# Fitting a nanobody to Rpo5

The starting design is a 125-residue nanobody that rests all three binding loops on DNA-directed RNA polymerase subunit Rpo5 from Pyrobaculum aerophilum. Every structure and effect on binding here is a computed estimate, not a measurement.

Target: MSRISLGVKEVTVIPREEAKELLKRMKLRPWQLPWIRASDPLAQKAGAKPGDVLKIVRESPTAGEAVVYRLVVPG

Starting nanobody: QVQLQESGGGLVQPGGSLRLSCAASGFPVFFAIMGWFRQAPGKEREFVAASSAIRGTTNYADSVKGRFTISTDNAKNTVYLQMNSLNSGDTAVYYCAATENLFESGTRPEDYDYWGQGTQVTVSS

Backbone model:
């Protein structure tokens, strides 16, 4: 059995308008986000393409959930 | 410090070709939307072409489709505009533009944060 989704509750590509606001709020350039390759099973599960921002909701011991964002890159 | 430097403009006969270059520094072109615009005397700056290397997409104004090609060389951090089958309507100052906001359309001047000084292209009549 694959363990690719253990601890992950949800993985989605966020809308472009939301991604724009996220980067503005974080004061980050897109390449400064942590990356994930388009070939990664999580990126494929969400149907992500290079240039998309992937939202990953994980289980968190302290908050119940933690949200992380990654820039999808080729590969 | 972001800088854009265009080159390759000049005088060309109708039906001729030119290749414009835009050398970029201060950001990787791979992660930007790169655009070309042009402005003839007395006219507003007009969209010509845009590309997003990370997305693998290009967009062209209808007036240049099939004649102009935008491309990038990531190793040189340079964007090109190959212009073929030139006519008098292509005479203008050509500007390279860049935005690091991958989520803009790239077809409007307002989408871009950085601009080069421009290079003159003149097609003799």

CDR1 lies against target W31, W35, L71 and P74, CDR2 sits around target G51, and CDR3 reaches from target R16 and K20 to W31. Numbering is sequential along each chain, and residues belong to the binder unless marked as the target's.

## The three loops

F31 touches target W31, W35 and L71, while R55 hydrogen-bonds to the target's G51 backbone and pairs with its D52. How do F31L and R55L look for binding? Poor: predicted binding deteriorates sharply, with no reliable placement of the binder. Losing either the ring or the polar bonds could be responsible.

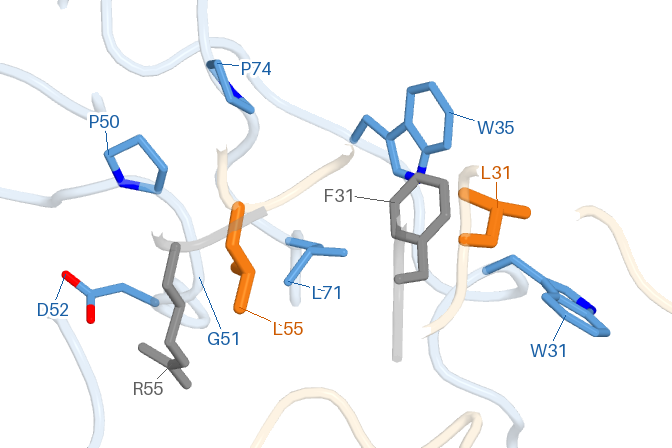
F31L and R55L near target W31, W35, G51 and D52, with old side chains gray, new ones orange and target residues blue. Only one of the repeated predictions is pictured each time, with dashes for its possible hydrogen bonds; only those that persist from model to model count as bonds in the text.

I54 meets target P50, G51 and L71, and L102 meets target P30. Does a variant with I54L and L102I retain, exceed or fall short of the starting design's binding? It exceeds it in the prediction and becomes the running best. L54 trades target P50 for V73, perhaps fitting that hydrophobic strand better, while I102 stays on target P30. Either could supply the gain.

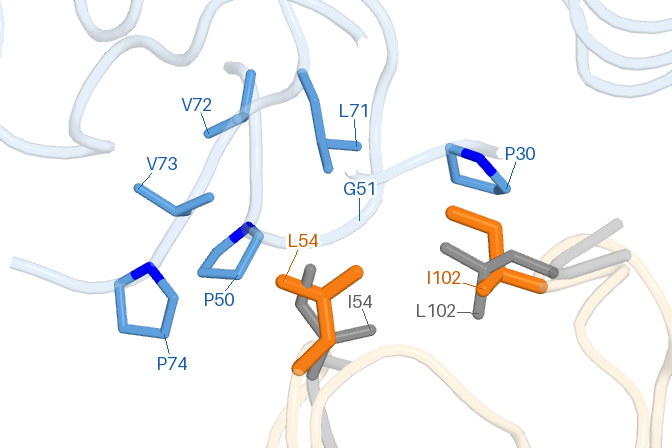
I54L and L102I with target P30, P50, G51, L71 and V73.

E100 lies against target R29 and W31, forming a salt bridge with the arginine. Does the nanobody bind better with E100F? Yes, it is predicted to, and the substitution stays. F100 touches both residues, and F27 now reaches target W31. An aromatic face beside tryptophan and arginine seems worth more than the charge pair.

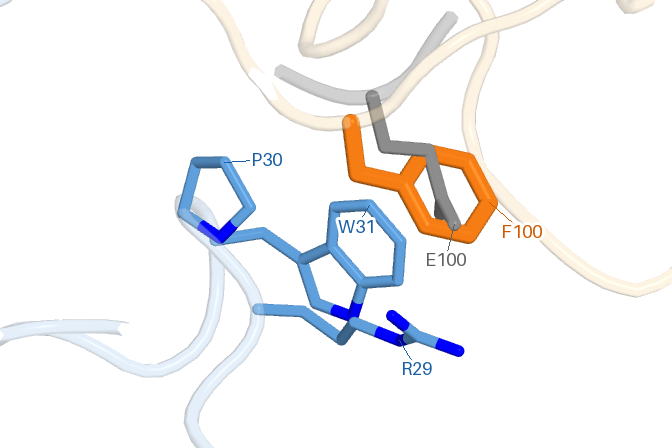
E100F beside target R29, P30 and W31.

## The aromatic contacts and their neighbors

F31 sits on the target's tryptophans, while F103 covers target R16, A19, K20 and L23. Do F31M and F103Y hurt or help? They hurt predicted binding badly, leaving no dependable pose. Methionine removes a ring and tyrosine adds a hydroxyl that may be hard to bury, but their effects cannot be separated.

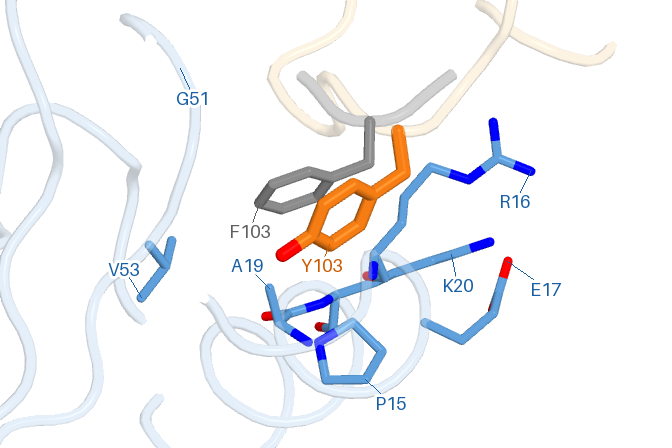
F103Y, overlaid on the earlier pose, near target R16, A19, K20 and V53.

F30 touches target P74, and F100 touches target R29 and W31. Would we regret ordering F30Y with F100M? Probably, since computed binding gets far worse. Both new side chains keep the old partners, so the contacts do not explain the drop.

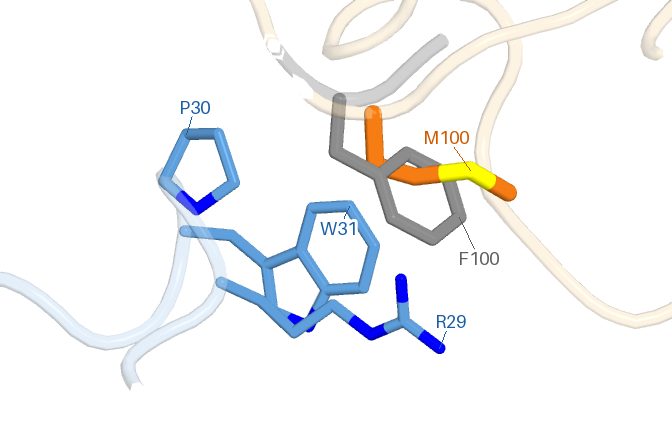
F100M beside target R29, P30 and W31.

I102 rests on target P30, and F103 on the target helix from R16 to L23. How do I102L and F103D look? Very poor for predicted binding, and the binder finds no convincing position. Earlier designs dock with L102, so suspicion falls on aspartate, which puts a charge where a nonpolar ring was.

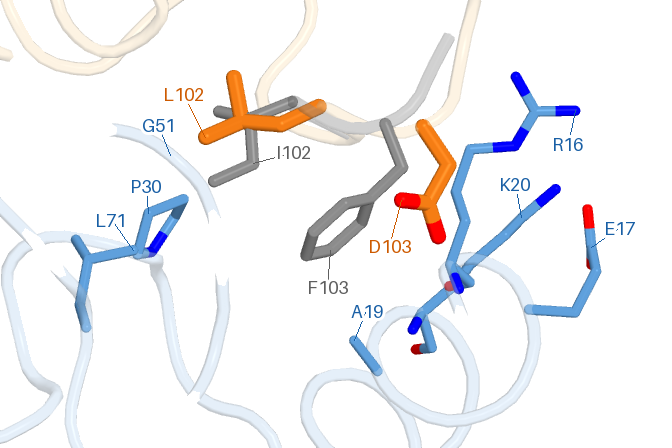
I102L and F103D, overlaid on the earlier pose, near target R16, A19, K20 and P30.

S52 has no steady partner, while L54 touches target G51, L71 and V73. With S52F and L54I, does binding match, exceed or fall short of the running best? It is predicted to fall short. F52 finds no partner either, and I54 loses target G51, perhaps because a side chain branching nearer the backbone fits less well.

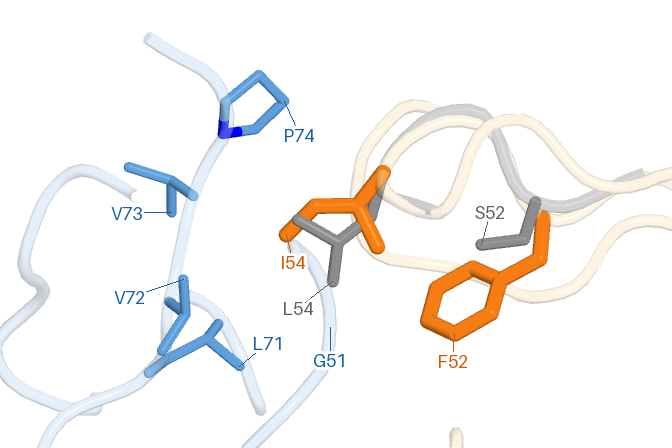
S52F and L54I with target G51, L71 and V73.

Return to F30 on target P74, and F103 on the helix around target A19. Is binding better with F30W and F103A? No, it is modelled as far worse. W30 adds target W35 and V73, but A103 loses the helix, the pose shifts, and L54 leaves target L71 and V73. Alanine is probably too small to anchor CDR3, though the bulky tryptophan may also displace the binder.

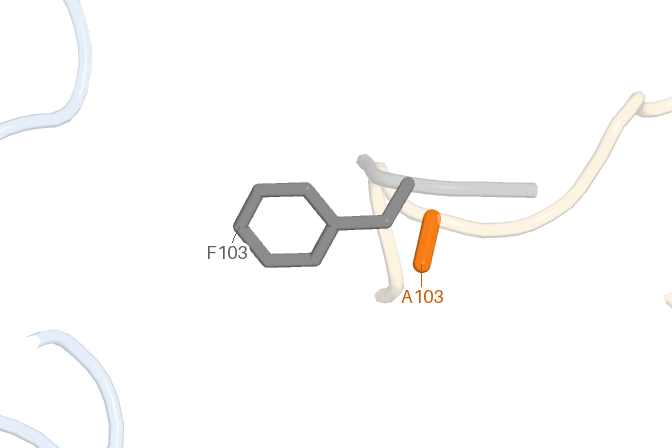
F103A, with the old binder overlaid on the new pose and no target residue close enough to draw.

R55 holds the backbone of target G51, and F103 lies along target R16 and K20. Do R55P and F103L help or hurt? They hurt greatly in the prediction, which yields no trustworthy pose. Proline cannot donate arginine's hydrogen bond, and leucine offers less surface than phenylalanine; either may matter.

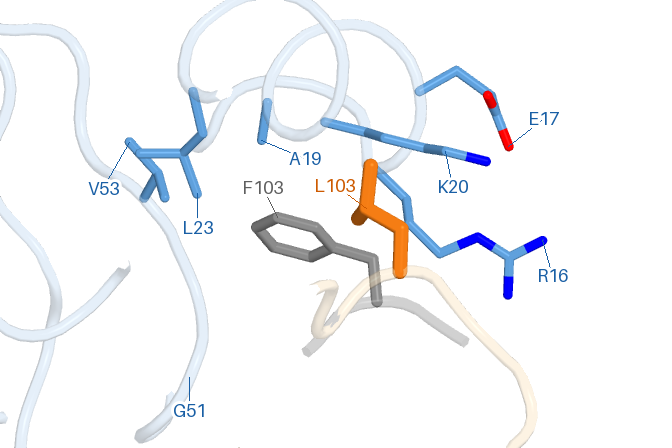
F103L, overlaid on the earlier pose, near target R16, A19, K20 and L23.

## Around the target's charged residues

S52 still lacks a steady contact, and F100 lies on target R29 and W31. Would we regret S52R with F100D? Probably, as expected binding gets worse. R52 engages nothing steadily, while D100 touches target R29, P30 and W31 and pairs with the arginine. A salt bridge again seems a poor exchange for the ring, although R52 may share the blame.

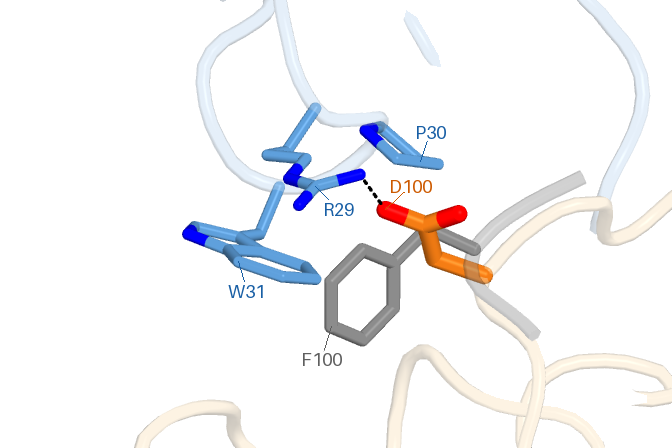
F100D beside target R29, P30 and W31.

In the running best, N101 has no steady contact and E104 forms a salt bridge with target K20. How do N101D and E104G look? Promising: predicted binding improves, and both are carried forward. D101 takes over the salt bridge and nestles against the lysine, while G104 holds nothing steadily. The charge may be better placed at 101, or glycine may relax the loop.

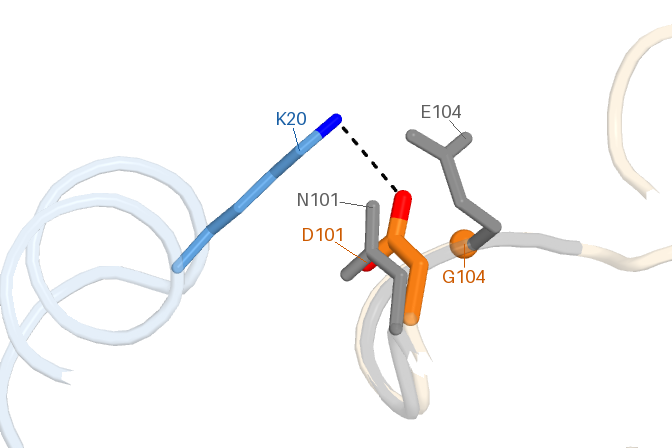
N101D and E104G around target K20.

R55 bonds to the target's G51 backbone and D52, but sits near its similarly charged R16. Does R55P alone retain, exceed or fall short of the running best's binding? It falls far short in the prediction, without a credible pose. Lost bonds or a distorted CDR2 presumably outweigh any relief from repulsion.

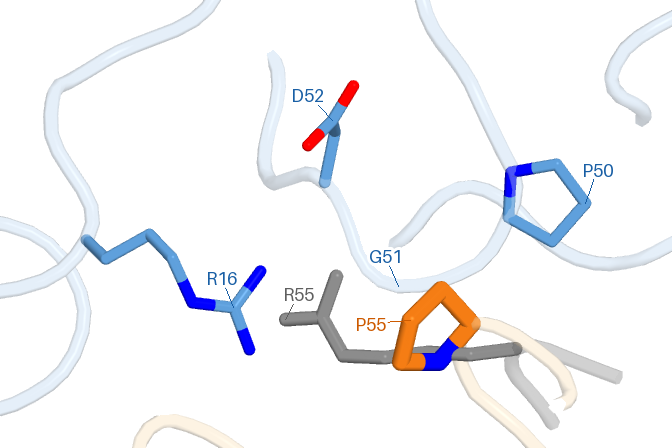
R55P near target R16, P50, G51 and D52.

F100 covers target R29 and W31, and D101 pairs with target K20. Is binding better with F100E and D101G? No, it is computed to be far worse. E100 regains its salt bridge with target R29, but G101 releases target K20, F103 loses target V53, and Y114 loses a hydrogen bond to target R29. Both substitutions plausibly contribute.

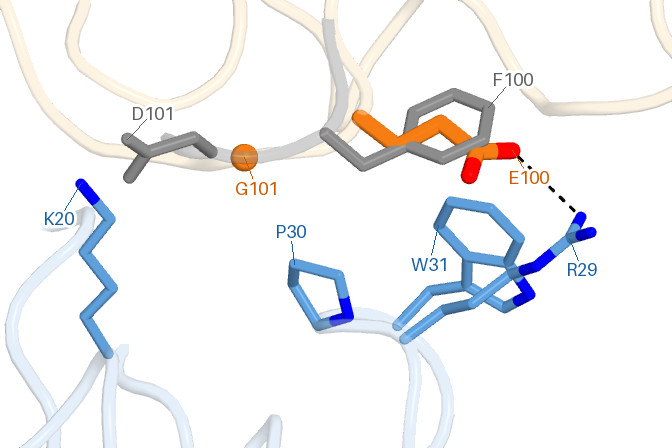
F100E and D101G with target K20, R29 and W31.

## CDR1 and the edges of the interface

P28 leans on target W31. Does P28M hurt or help? It hurts predicted binding. M28 makes no lasting contact, F27 leaves target W31, and F31 leaves target L71. Proline's rigidity probably holds its aromatic neighbors in place.

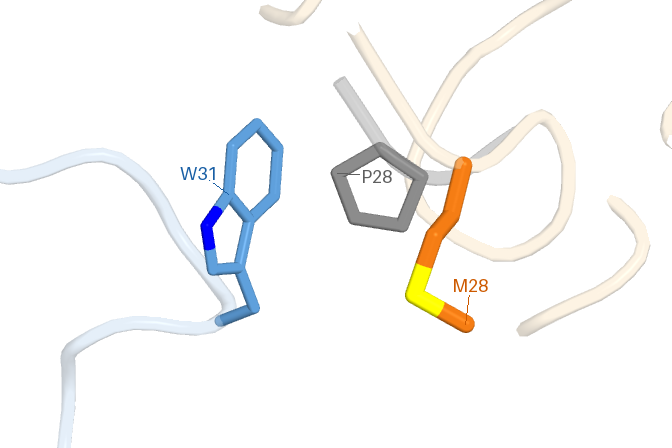
P28M near target W31.

Neither S52 nor T107 touches the target steadily. Would we regret ordering S52L with T107L? No, predicted binding improves, and this becomes the running best. Neither leucine gains a steady contact, and F103 even loses target L23, so the contacts leave the gain unexplained.

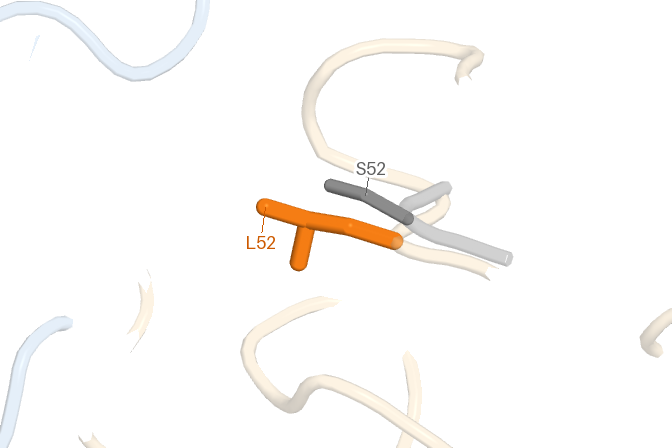
S52L, with no target residue close enough to draw.

F30 rests on target P74, while G104 only grazes target R16. How do F30L and G104F look? Poor, with a steep fall in modelled binding. L30 loses its partner, and F104 settles on target K20 as D101 loses its salt bridge there. The new ring may crowd out that pairing, though the loss in CDR1 could matter too.

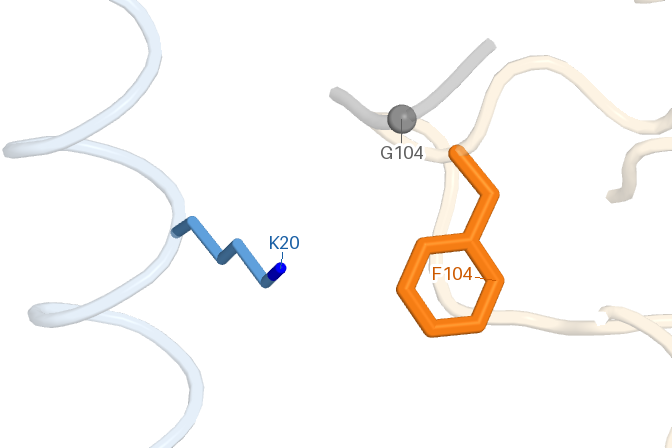
G104F beside target K20.

P28 and F31 share target W31, and F31 also reaches target W35 and L71. Does a variant with P28V and F31L match, exceed or fall short of the running best? Its predicted binding falls far short, and its placement is uncertain. A looser loop, a missing ring or both may undo this patch.

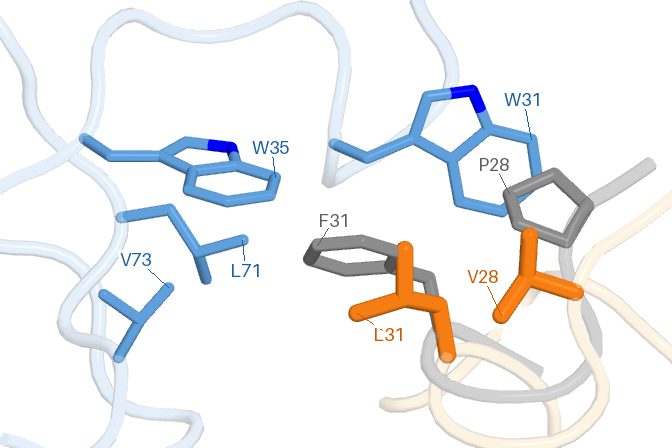
P28V and F31L near target W31, W35, L71 and V73.

## The whole interface

The best design carries S52L, I54L, E100F, N101D, L102I, E104G and T107L. It is predicted to bind far better than the start, with a confidently modelled interface.

Its sequence: QVQLQESGGGLVQPGGSLRLSCAASGFPVFFAIMGWFRQAPGKEREFVAASLALRGTTNYADSVKGRFTISTDNAKNTVYLQMNSLNSGDTAVYYCAATFDIFGSGLRPEDYDYWGQGTQVTVSS

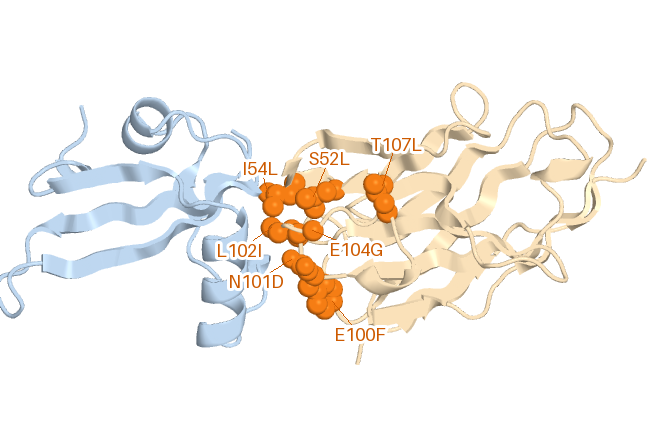
The final complex, with the target pale blue, the binder pale orange and side chains that differ from the start as orange spheres.

What, then, does this target want? The predictions favor phenylalanines at 27, 31 and 100 around target W31, supported by P28, with F30 on target P74 and F103 against the helix bearing target R16 and K20. They also favor aliphatic side chains alongside: L54 on target L71 and V73, and I102 on target P30. The preferred polar links run from R55 to the target G51 backbone, from D101 to target K20, and from Y114 to target R29.

The predictions argue against proline at 55, methionine at 28 and an acid at 100, even one that forms a salt bridge. Every variant replacing F30, F31 or F103 also fares far worse, always with a second substitution present, so keeping those rings is the cautious choice.